# Mutating a nanobody against a SprT-like protein

The starting design was a nanobody (VHH) modelled against the helices and neighbouring loops of a SprT-like domain-containing protein from Verrucomicrobiota.

The target sequence, which may be one domain of the protein: MEEERDLFGEKIGPADTPSDPVVRTRSGKDDTLTLHAATLARQINLETLATAVTVSWNPRMRSAAGRAFLKDSRIELNPRLQDLPEEQRADELRRTLLHELAHLVAFERSGQRRIPPHGAEWRQACRDLGIPDEDRCHDLDFQSRRLARKYAYHCPHCRAVIQRVRRLKRRVACYPCCRAHAGGRFDARFQLVERRLG

The starting nanobody: EVQLVESGGGLVQAGGSLRLFCAASGFPLALWDVAWLRQAPGKRREWVALIEIMGGIYYADSVKDRFTISRDNAKNTVSLQMNSLKPEDTAIYFCARISKGGYDLWGQGTQVTVSS

Predicted structure:
């Protein structure tokens, strides 16, 4: 039986998972994320916001991924972001944090007046924070997420990812890579690597 | 116009040290999971170290206790301090950011050669 490998090409097994036990805050102020937010605000010349901003985890948050509290320069994040599949966790945390930080930036720039939440000011804040404009009208909703996908399969060569509800019954290789580099035949260099999503 | 650029590679004697840098432009590296990988001649690219957005740090067994990954938000960089280098560490070292379960942006790599 061929040994399974994770999406980094390392052997899969209890000893091969990323290090445990990193103790992660699920309630209260997160100093690491607060430092990230402060640094970003400072980099776009908003020193008052950089000094005031805090990022905290709120375990009582229901479906929303995050919230911005404009008057307090405060961001609250849903600790369920930490429970997302490993392949999604950083992306969703980054998206949520930047989304909420953009609200604080837009508020600060507008002289702390009410403005449309996802209007031009928010969109400009997103650009300045280094993310493209996104036409999103709502926060991530954990209750409405499609959690049926339980397995991810990636090609270690081209990094293509396929998400599936059920485990593949046999070994499968990345077809584009096999066509490009192996004449269309199965080649173990391009065998898809399984990861359970949660 | 996003990119990653590695630097700091070179030739060093066994037992020596090098510090690699991964500099990002066009995006804030602090908000990404970032990995170092390496590829020796004739071998697969292998994972070396990972630093997560939330501060988690992980190493491959082969470099544990000798390499240290760190992040400098102000300089928009991630670095890899490599101590007690061995000839087996000879490789092209790449940094990469992680998205959607894979590496979606790579640097061009920096050569590290450890002579015995």
């Amino acid at each position: 039986m061929e040994e399974e490998r994770d999406l980094f090409g390392e052997k899969i097994g209890p000893a091969d998972t990323p290090s445990d036990p990193v103790v992660r805050t699920r309630s209260g102020k997160d100093d690491t994320l607060t430092l990230h937010a402060a640094t970003l605000a400072r980099q776009i010349n908003l020193e008052t916001l950089a000094t005031a901003v805090t990022v905290s985890w709120n375990p009582r948050m229901r479906s929303a991924a995050g919230r911005a509290f404009l008057k307090d320069s405060r961001i609250e994040l849903n600790p369920r972001l930490q429970d997302l599949p490993e392949e999604q966790r950083a992306d969703e945390l980054r998206r949520t944090l930047l989304h909420e930080l953009a609200h604080l930036v837009a508020f600060e720039r507008s002289g702390q007046r009410r403005i449309p939440p996802h209007g031009a000011e928010w969109r400009q804040a997103c650009r300045d924070l280094g993310i493209p404009d996104e036409d999103r009208c709502h926060d991530l909703d954990f209750q409405s997420r499609r959690l049926a996908r339980k397995y991810a399969y990636h090609c270690p060569h081209c990094r293509a990812v396929i998400q599936r509800v059920r485990r593949l019954k046999r070994r499968v290789a990345c077809y584009p890579c096999c066509r490009a580099h192996a004449g269309g035949r199965f080649d173990a260099r391009f065998q898809l690597v399984e990861r359970r999503l949660g | 116009e996003v990119q990653l650029v590695e630097s700091g590679g070179g030739l060093v004697q066994a037992g020596g040290s090098l510090r690699l840098f991964c500099a990002a432009s066009g995006f804030p590296l602090a908000l990404w999971d970032v990995a170092w990988l390496r590829q020796a001649p004739g071998k697969r690219r292998e994972w070396v170290a990972l630093i997560e957005i939330m501060g988690g740090i992980y190493y491959a067994d082969s470099v544990k206790d000798r390499f240290t990954i760190s992040r400098d938000n102000a300089k928009n960089t991630v670095s890899l301090q490599m101590n007690s280098l061995k000839p087996e560490d000879t490789a092209i070292y790449f940094c990469a950011r992680i998205s959607k379960g894979g590496y979606d942006l790579w640097g061009q790599g920096t050569q590290v050669t450890v002579s015995s």

All structures and binding changes here were predicted by computer, not measured in the lab. Residues are numbered sequentially along each chain, without an antibody numbering scheme.

In the nanobody's CDR1, P28, A30, L31 and W32 lay across a helical patch formed by target H36, L40, R94 and L98. In CDR2, I53 and M54 settled around target L93, while E52 and Y58 made polar contacts with target R24. CDR3 hydrogen-bonded to target E87 and D91, and framework residue N73 to target H36.

Each variant was built on, and compared with, the best design so far, called the parent sequence.

## I53T/Y58F

This pair of CDR2 mutations was strongly disfavored by the calculation. I53 had rested against target A90, L93 and R94, while Y58 had lain on target P18 and V22 and hydrogen-bonded to R24. The variant gave up both nonpolar bulk and the tyrosine hydroxyl, and it could not be placed reliably on the target. This result alone could not separate the two mutations.

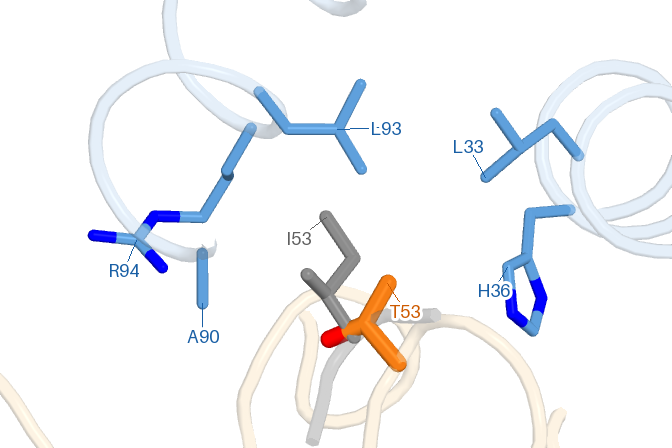
I53T, with the old side chain in gray, the new one in orange, and target residues including H36, A90, L93 and R94 in blue. In every panel, a dashed line is a polar contact in that particular model; the discussion ignores those that don't recur across predictions.

## D33H

The calculation also weighed heavily against D33H in CDR1. The aspartate had only grazed target A90, yet a larger, mostly neutral histidine left no dependable model of the complex. So faint a contact does not explain so large an effect.

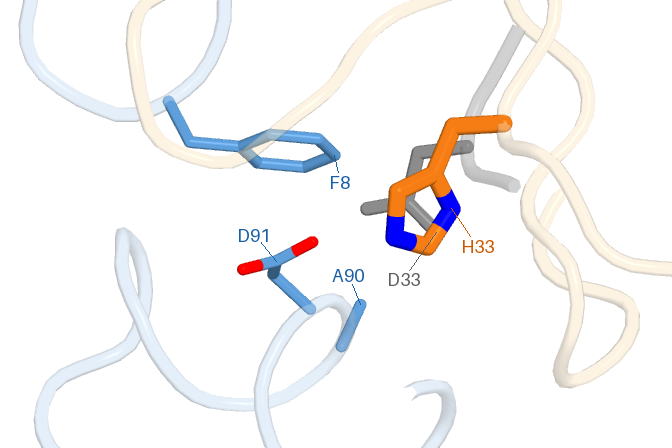
D33H beside target F8, A90 and D91.

## E52F/D104W

Combining E52F in CDR2 with D104W in CDR3 was sharply disfavored. E52 had formed a salt bridge with target R24, whereas D104 had scarcely reached target R159. With both acids turned into aromatics, the nanobody's position became uncertain. Losing the charge pair is a plausible cause, although the bulky tryptophan may also have contributed.

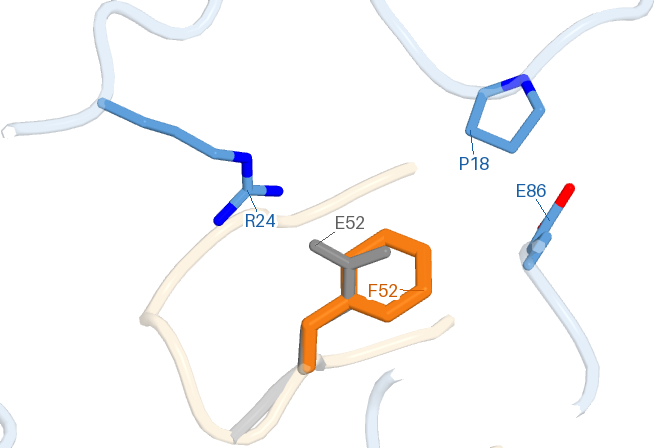
E52F laid onto the parent's pose, with target P18, R24 and E86.

## M54Y

Tyrosine in place of CDR2's M54 was disfavored. It met the same target residues as the methionine, namely R24, W57, Q82 and L93, but the nanobody shifted. A broad, rigid ring may have been harder to accommodate there than a flexible chain.

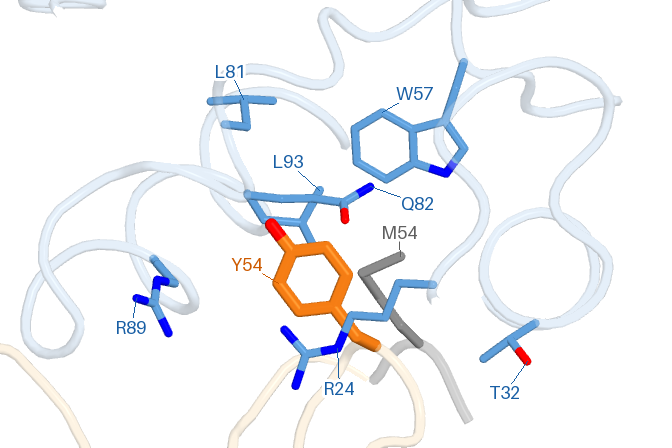
M54Y among target residues including R24, W57, Q82 and L93.

## G102K

The calculation favored G102K in CDR3, and this variant became the parent sequence. Neither glycine nor lysine kept a consistent contact with the target, so direct interactions do not explain the gain. The nanobody did move, and one possibility is that replacing a flexible glycine changed the loop's preferred shape.

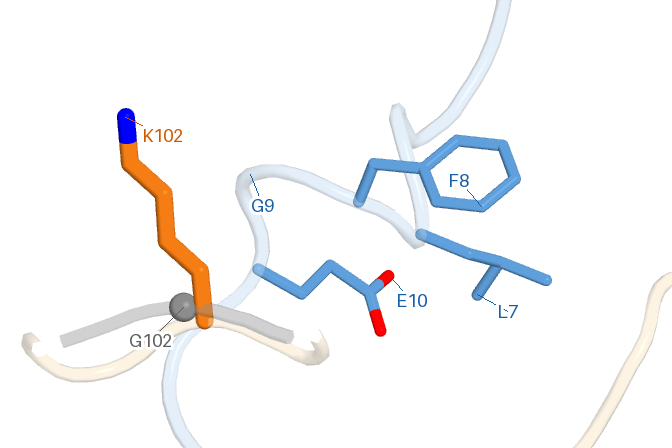
G102K with target L7, F8, G9 and E10.

## Y58N

Changing CDR2's Y58 to asparagine made essentially no difference, and the parent sequence was kept. The tyrosine's hydrogen bond to target R24 gave way to packing against target P18. The nanobody also shifted, and its L31 lost a backbone hydrogen bond to target R94. Either these bonds mattered little or the new arrangement made up for them.

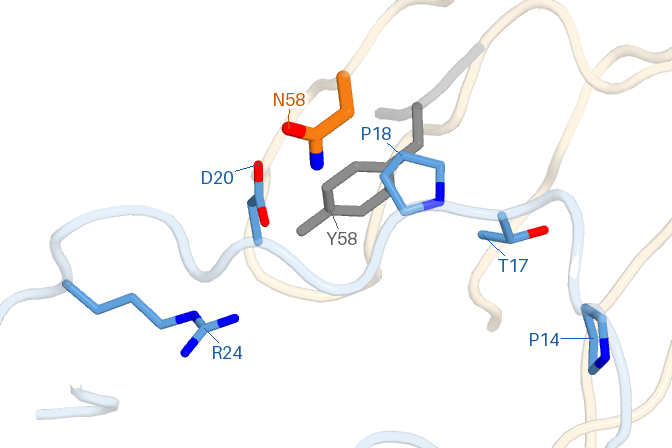
Y58N with target residues including T17, P18, D20 and R24.

## Y58F

On its own, Y58F was neutral in the calculation and was not carried forward. Without the hydroxyl, the ring could not hydrogen-bond to target R24 and lay against target T17 and P18 instead. In the shifted complex, nanobody Y103 also met target P14. This tolerance pointed toward I53T as the problem in the earlier pair, although the parent sequence had since changed.

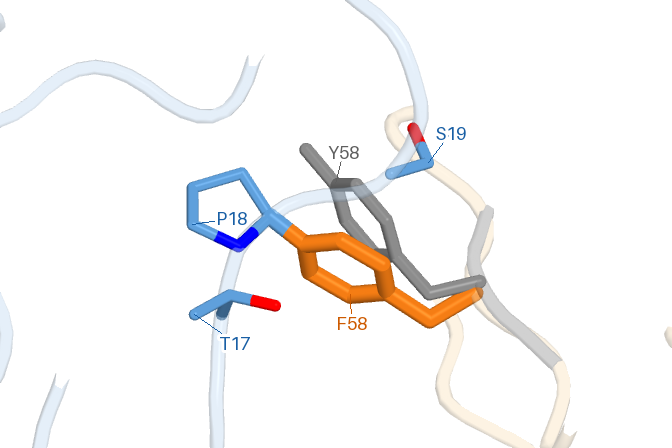
Y58F near target T17, P18 and S19, with the old binder laid onto the new pose.

## Y58E/S99V

Y58E in CDR2 together with S99V in CDR3 was strongly disfavored. The nanobody moved, and the glutamate found no lasting contact to replace the tyrosine's bond with target R24. Valine, which lacks serine's hydroxyl, only brushed target D91 where S99 had hydrogen-bonded to it. The cost could have come from that lost bond, from a new negative charge near an acidic target loop, or from both.

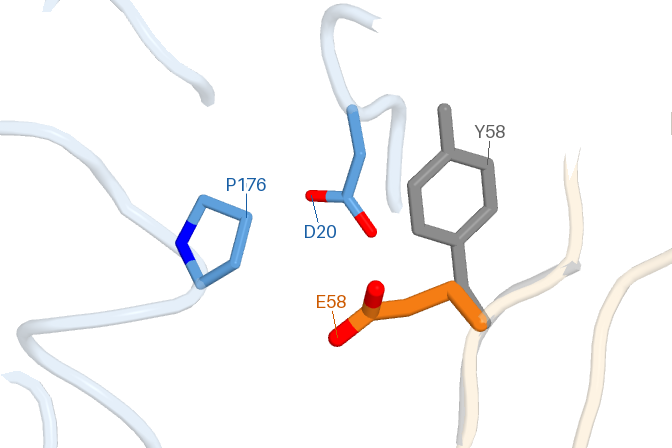
Y58E with target D20 and P176, with the old binder laid onto the new pose.

## M54K

The calculation came down firmly against M54K in CDR2. Lysine kept the methionine's packing against target W57 and L93 and even formed a salt bridge with target D30, but it gave up target R24, Q82 and R89. As the nanobody shifted, its E52 and Y58 both lost their bonds to target R24. A positive charge near that arginine may have disrupted more than the new salt bridge could repay.

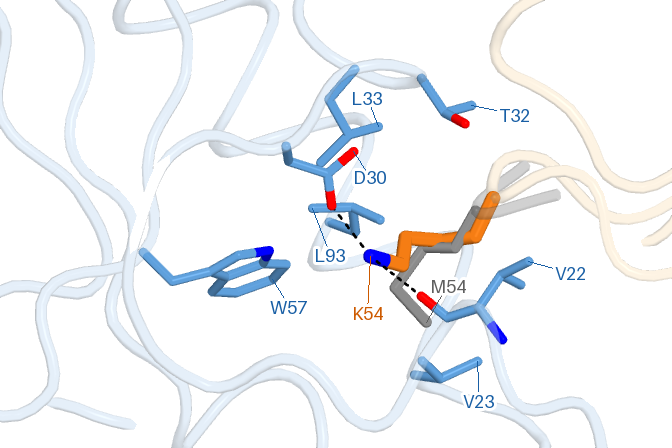
M54K among target residues including D30, W57 and L93.

## L31Y

In CDR1, L31Y was disfavored by a wide margin. The leucine had nestled among target H36, L40, R94 and L98, with a backbone hydrogen bond to R94. The tyrosine variant yielded no trustworthy binding arrangement. Its longer, polar-tipped ring probably fitted poorly in this largely nonpolar space between helices.

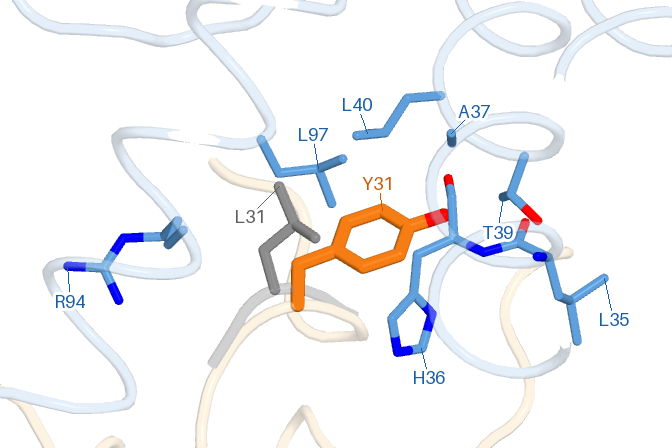
L31Y laid onto the parent's pose, with target residues including H36, L40, R94 and L97.

## Y58T

Threonine at CDR2 position 58 was favored, so Y58T joined G102K in the parent sequence. The hydrogen bond to target R24 disappeared, and the threonine made only glancing contact with target D20 as the nanobody repositioned. These contacts do not account for the improvement. Smaller size alone seems insufficient too, since asparagine had been neutral.

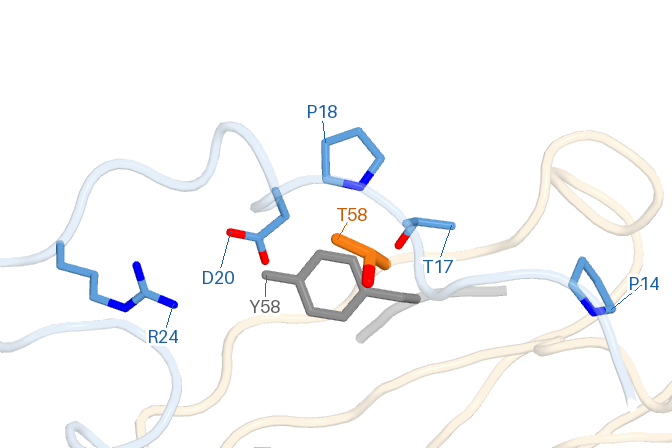
Y58T with target residues including P18, D20 and R24.

## I53T

Tested alone, the CDR2 mutation I53T was heavily disfavored. Threonine preserved the backbone hydrogen bond to target H36 but lost the isoleucine's packing against target A90, L93 and R94. Both side chains branch close to the backbone, but threonine is shorter and polar. The site therefore appeared to depend on hydrophobic contact, which would also explain the I53T/Y58F result.

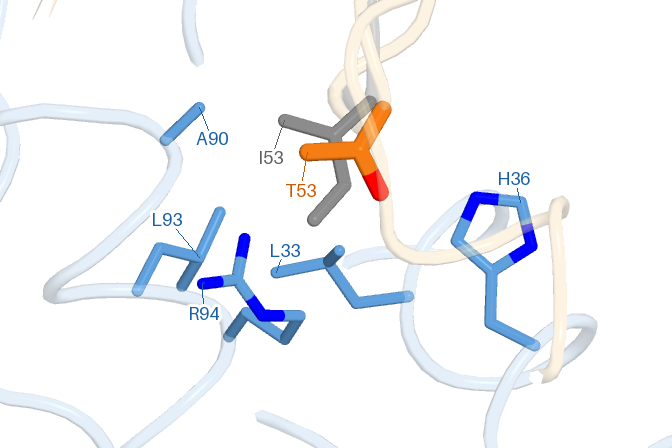
I53T with target L33, H36, A90, L93 and R94.

## W32D

The calculation strongly disfavored W32D in CDR1. The tryptophan had lain against target R94, and with aspartate the complex could no longer be modelled with confidence. An acid might seem a natural partner for arginine, but arginine also pairs well with broad aromatic faces. The short aspartate offered no such surface and may have been repelled by target D91.

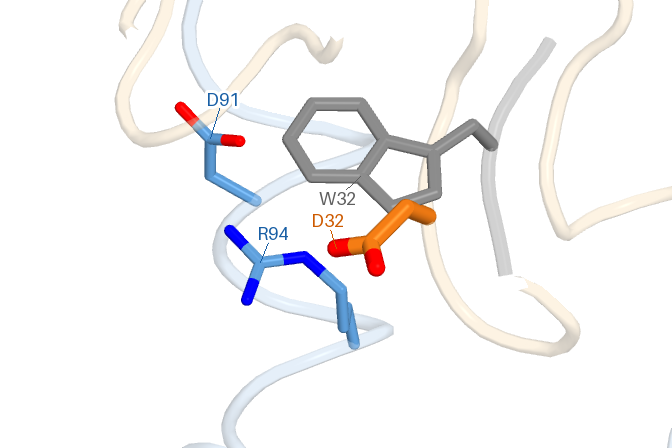
W32D beside target D91 and R94.

## L31E

Glutamate at CDR1 position 31 fared far worse than the parent sequence. It replaced the leucine that fitted against target H36, L40, R94 and L98, and no reliable placement emerged. Burying a charge beside leucines is usually costly, even with an arginine nearby. Together with L31Y, this suggested that the site preferred a medium-sized, nonpolar side chain.

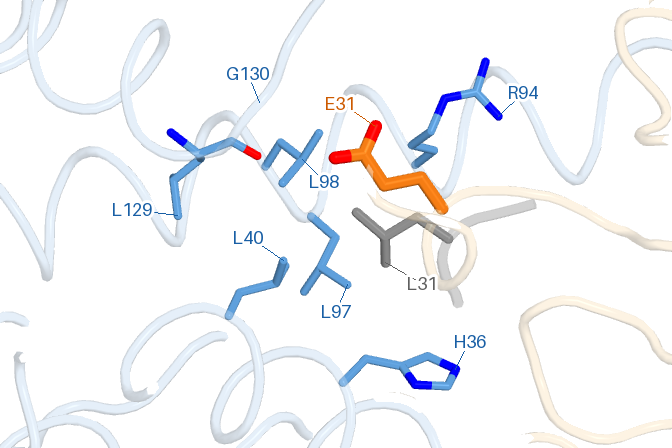
L31E laid onto the parent's pose, with target residues including H36, L40, R94 and L98.

## A30F/M54S

Pairing A30F in CDR1 with M54S in CDR2 was favored by the calculation, and both entered the parent sequence. Phenylalanine kept the alanine's packing and backbone hydrogen bond with target H36 while extending along the helix to T39 and L40. Serine gave up the methionine's close fit against target R24, W57, Q82 and L93, and only skimmed T32, L33, Q82 and L93.

The nanobody also settled differently. Its Y59 and D61 formed backbone-to-backbone hydrogen bonds with target S19 and T17, respectively, and its A60 met target D16. In exchange, nanobody L31 lost contact with target H36, and G101 lost its backbone bond to target E87. Wider helix coverage, extra room at position 54, or both could have helped, as neither mutation was tested alone.

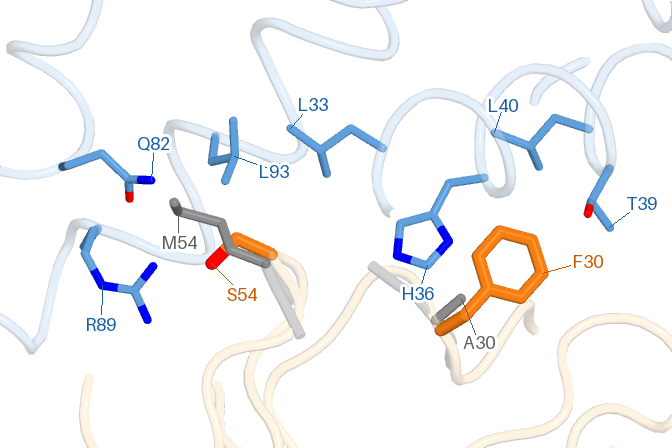
A30F and M54S with target residues including H36, T39, L40, Q82 and L93.

## K100L

K100L in CDR3 left the prediction about level and was not adopted. Leucine retained the backbone hydrogen bond to target D91 and added packing against that residue, while nanobody G101 regained its bond to target E87. However, nanobody residues 59 to 61 lost their new interactions with target D16, T17 and S19. The gains and losses may have cancelled.

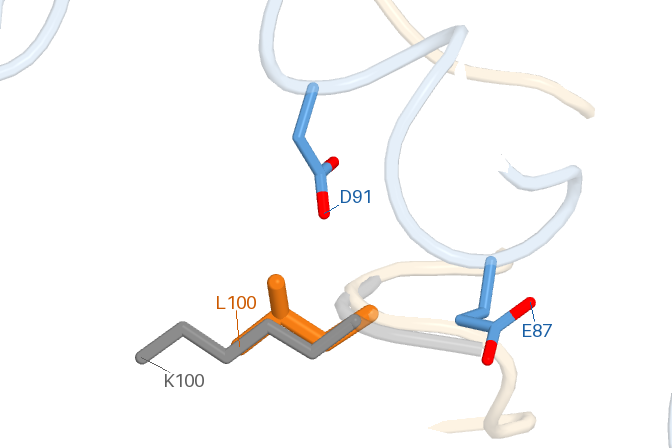
K100L beside target E87 and D91.

## G56V/T58L

The calculation was indifferent to G56V/T58L in CDR2, so the parent sequence stood. Valine rested against target V22 and R24, where glycine had only brushed V22 and V23. Leucine traded the threonine's faint contacts with target P18 and D20 for an equally faint one with V22. Meanwhile, nanobody Y59 and D61 lost their backbone pairing with the target loop, perhaps offsetting the added packing.

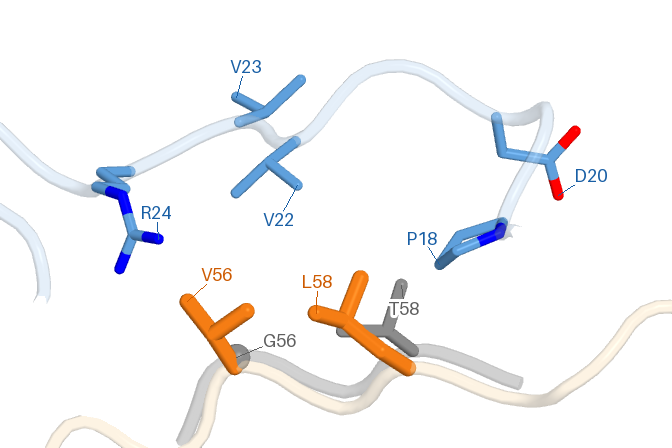
G56V and T58L with target P18, D20, V22, V23 and R24.

## Y59L/Y103W

Y59L in CDR2 with Y103W in CDR3 was neither favored nor disfavored, and the pair was not kept. Position 59 lost its backbone bond to target S19 and merely grazed P18, while the larger ring at 103 switched from target L7 to I12. Nanobody G101 recovered its bond to target E87, but E52 lost a salt bridge with target R89 and A60 parted from target D16. The contacts were rearranged with no evident net benefit.

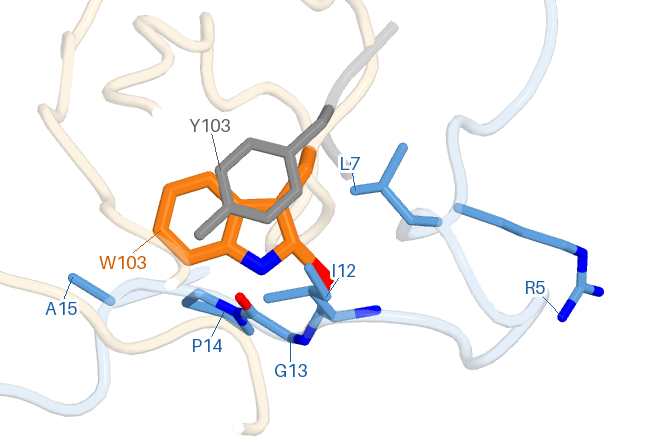
Y103W with target residues including L7, I12 and P14.

## The final design: A30F/M54S/Y58T/G102K

The best design overall was strongly favored over the starting nanobody, and its interface was predicted with confidence.

Its sequence: EVQLVESGGGLVQAGGSLRLFCAASGFPLFLWDVAWLRQAPGKRREWVALIEISGGITYADSVKDRFTISRDNAKNTVSLQMNSLKPEDTAIYFCARISKGKYDLWGQGTQVTVSS

CDR1 and I53 still covered the target's helices, and nanobody E52 formed salt bridges with target R24 and R89. The nanobody stretch from Y59 to K64 ran along target D16, T17 and S19. Framework residue R44 sat against target K11, a potentially unfavorable meeting of like charges.

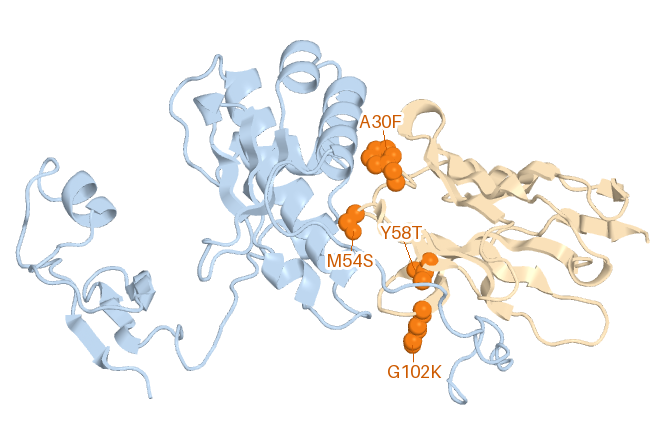
The final complex, with the target in pale blue, the binder in pale orange, and side chains that differ from the start as orange spheres.

## What this target wants from a binder

The predictions favor a well-fitted hydrophobic core on the target's helices: leucine at binder position 31 against target L40 and L98, tryptophan at 32 against target R94, and isoleucine at 53 against target A90 and L93. They also favor keeping binder D33, for reasons the contacts leave unclear. Binder E52 and S99 look worth preserving, though each was changed only alongside another mutation.

Around that core, the predictions favor phenylalanine at binder position 30 combined with serine at 54, plus threonine at 58 and lysine at 102. The last two helped without making firm contacts, whereas added hydrophobic bulk at 56, 100 or 103 brought no net gain in the variants tried.

The changes to avoid, by these predictions, are polar or charged replacements in the core, tyrosine at 31, and tyrosine or lysine at 54.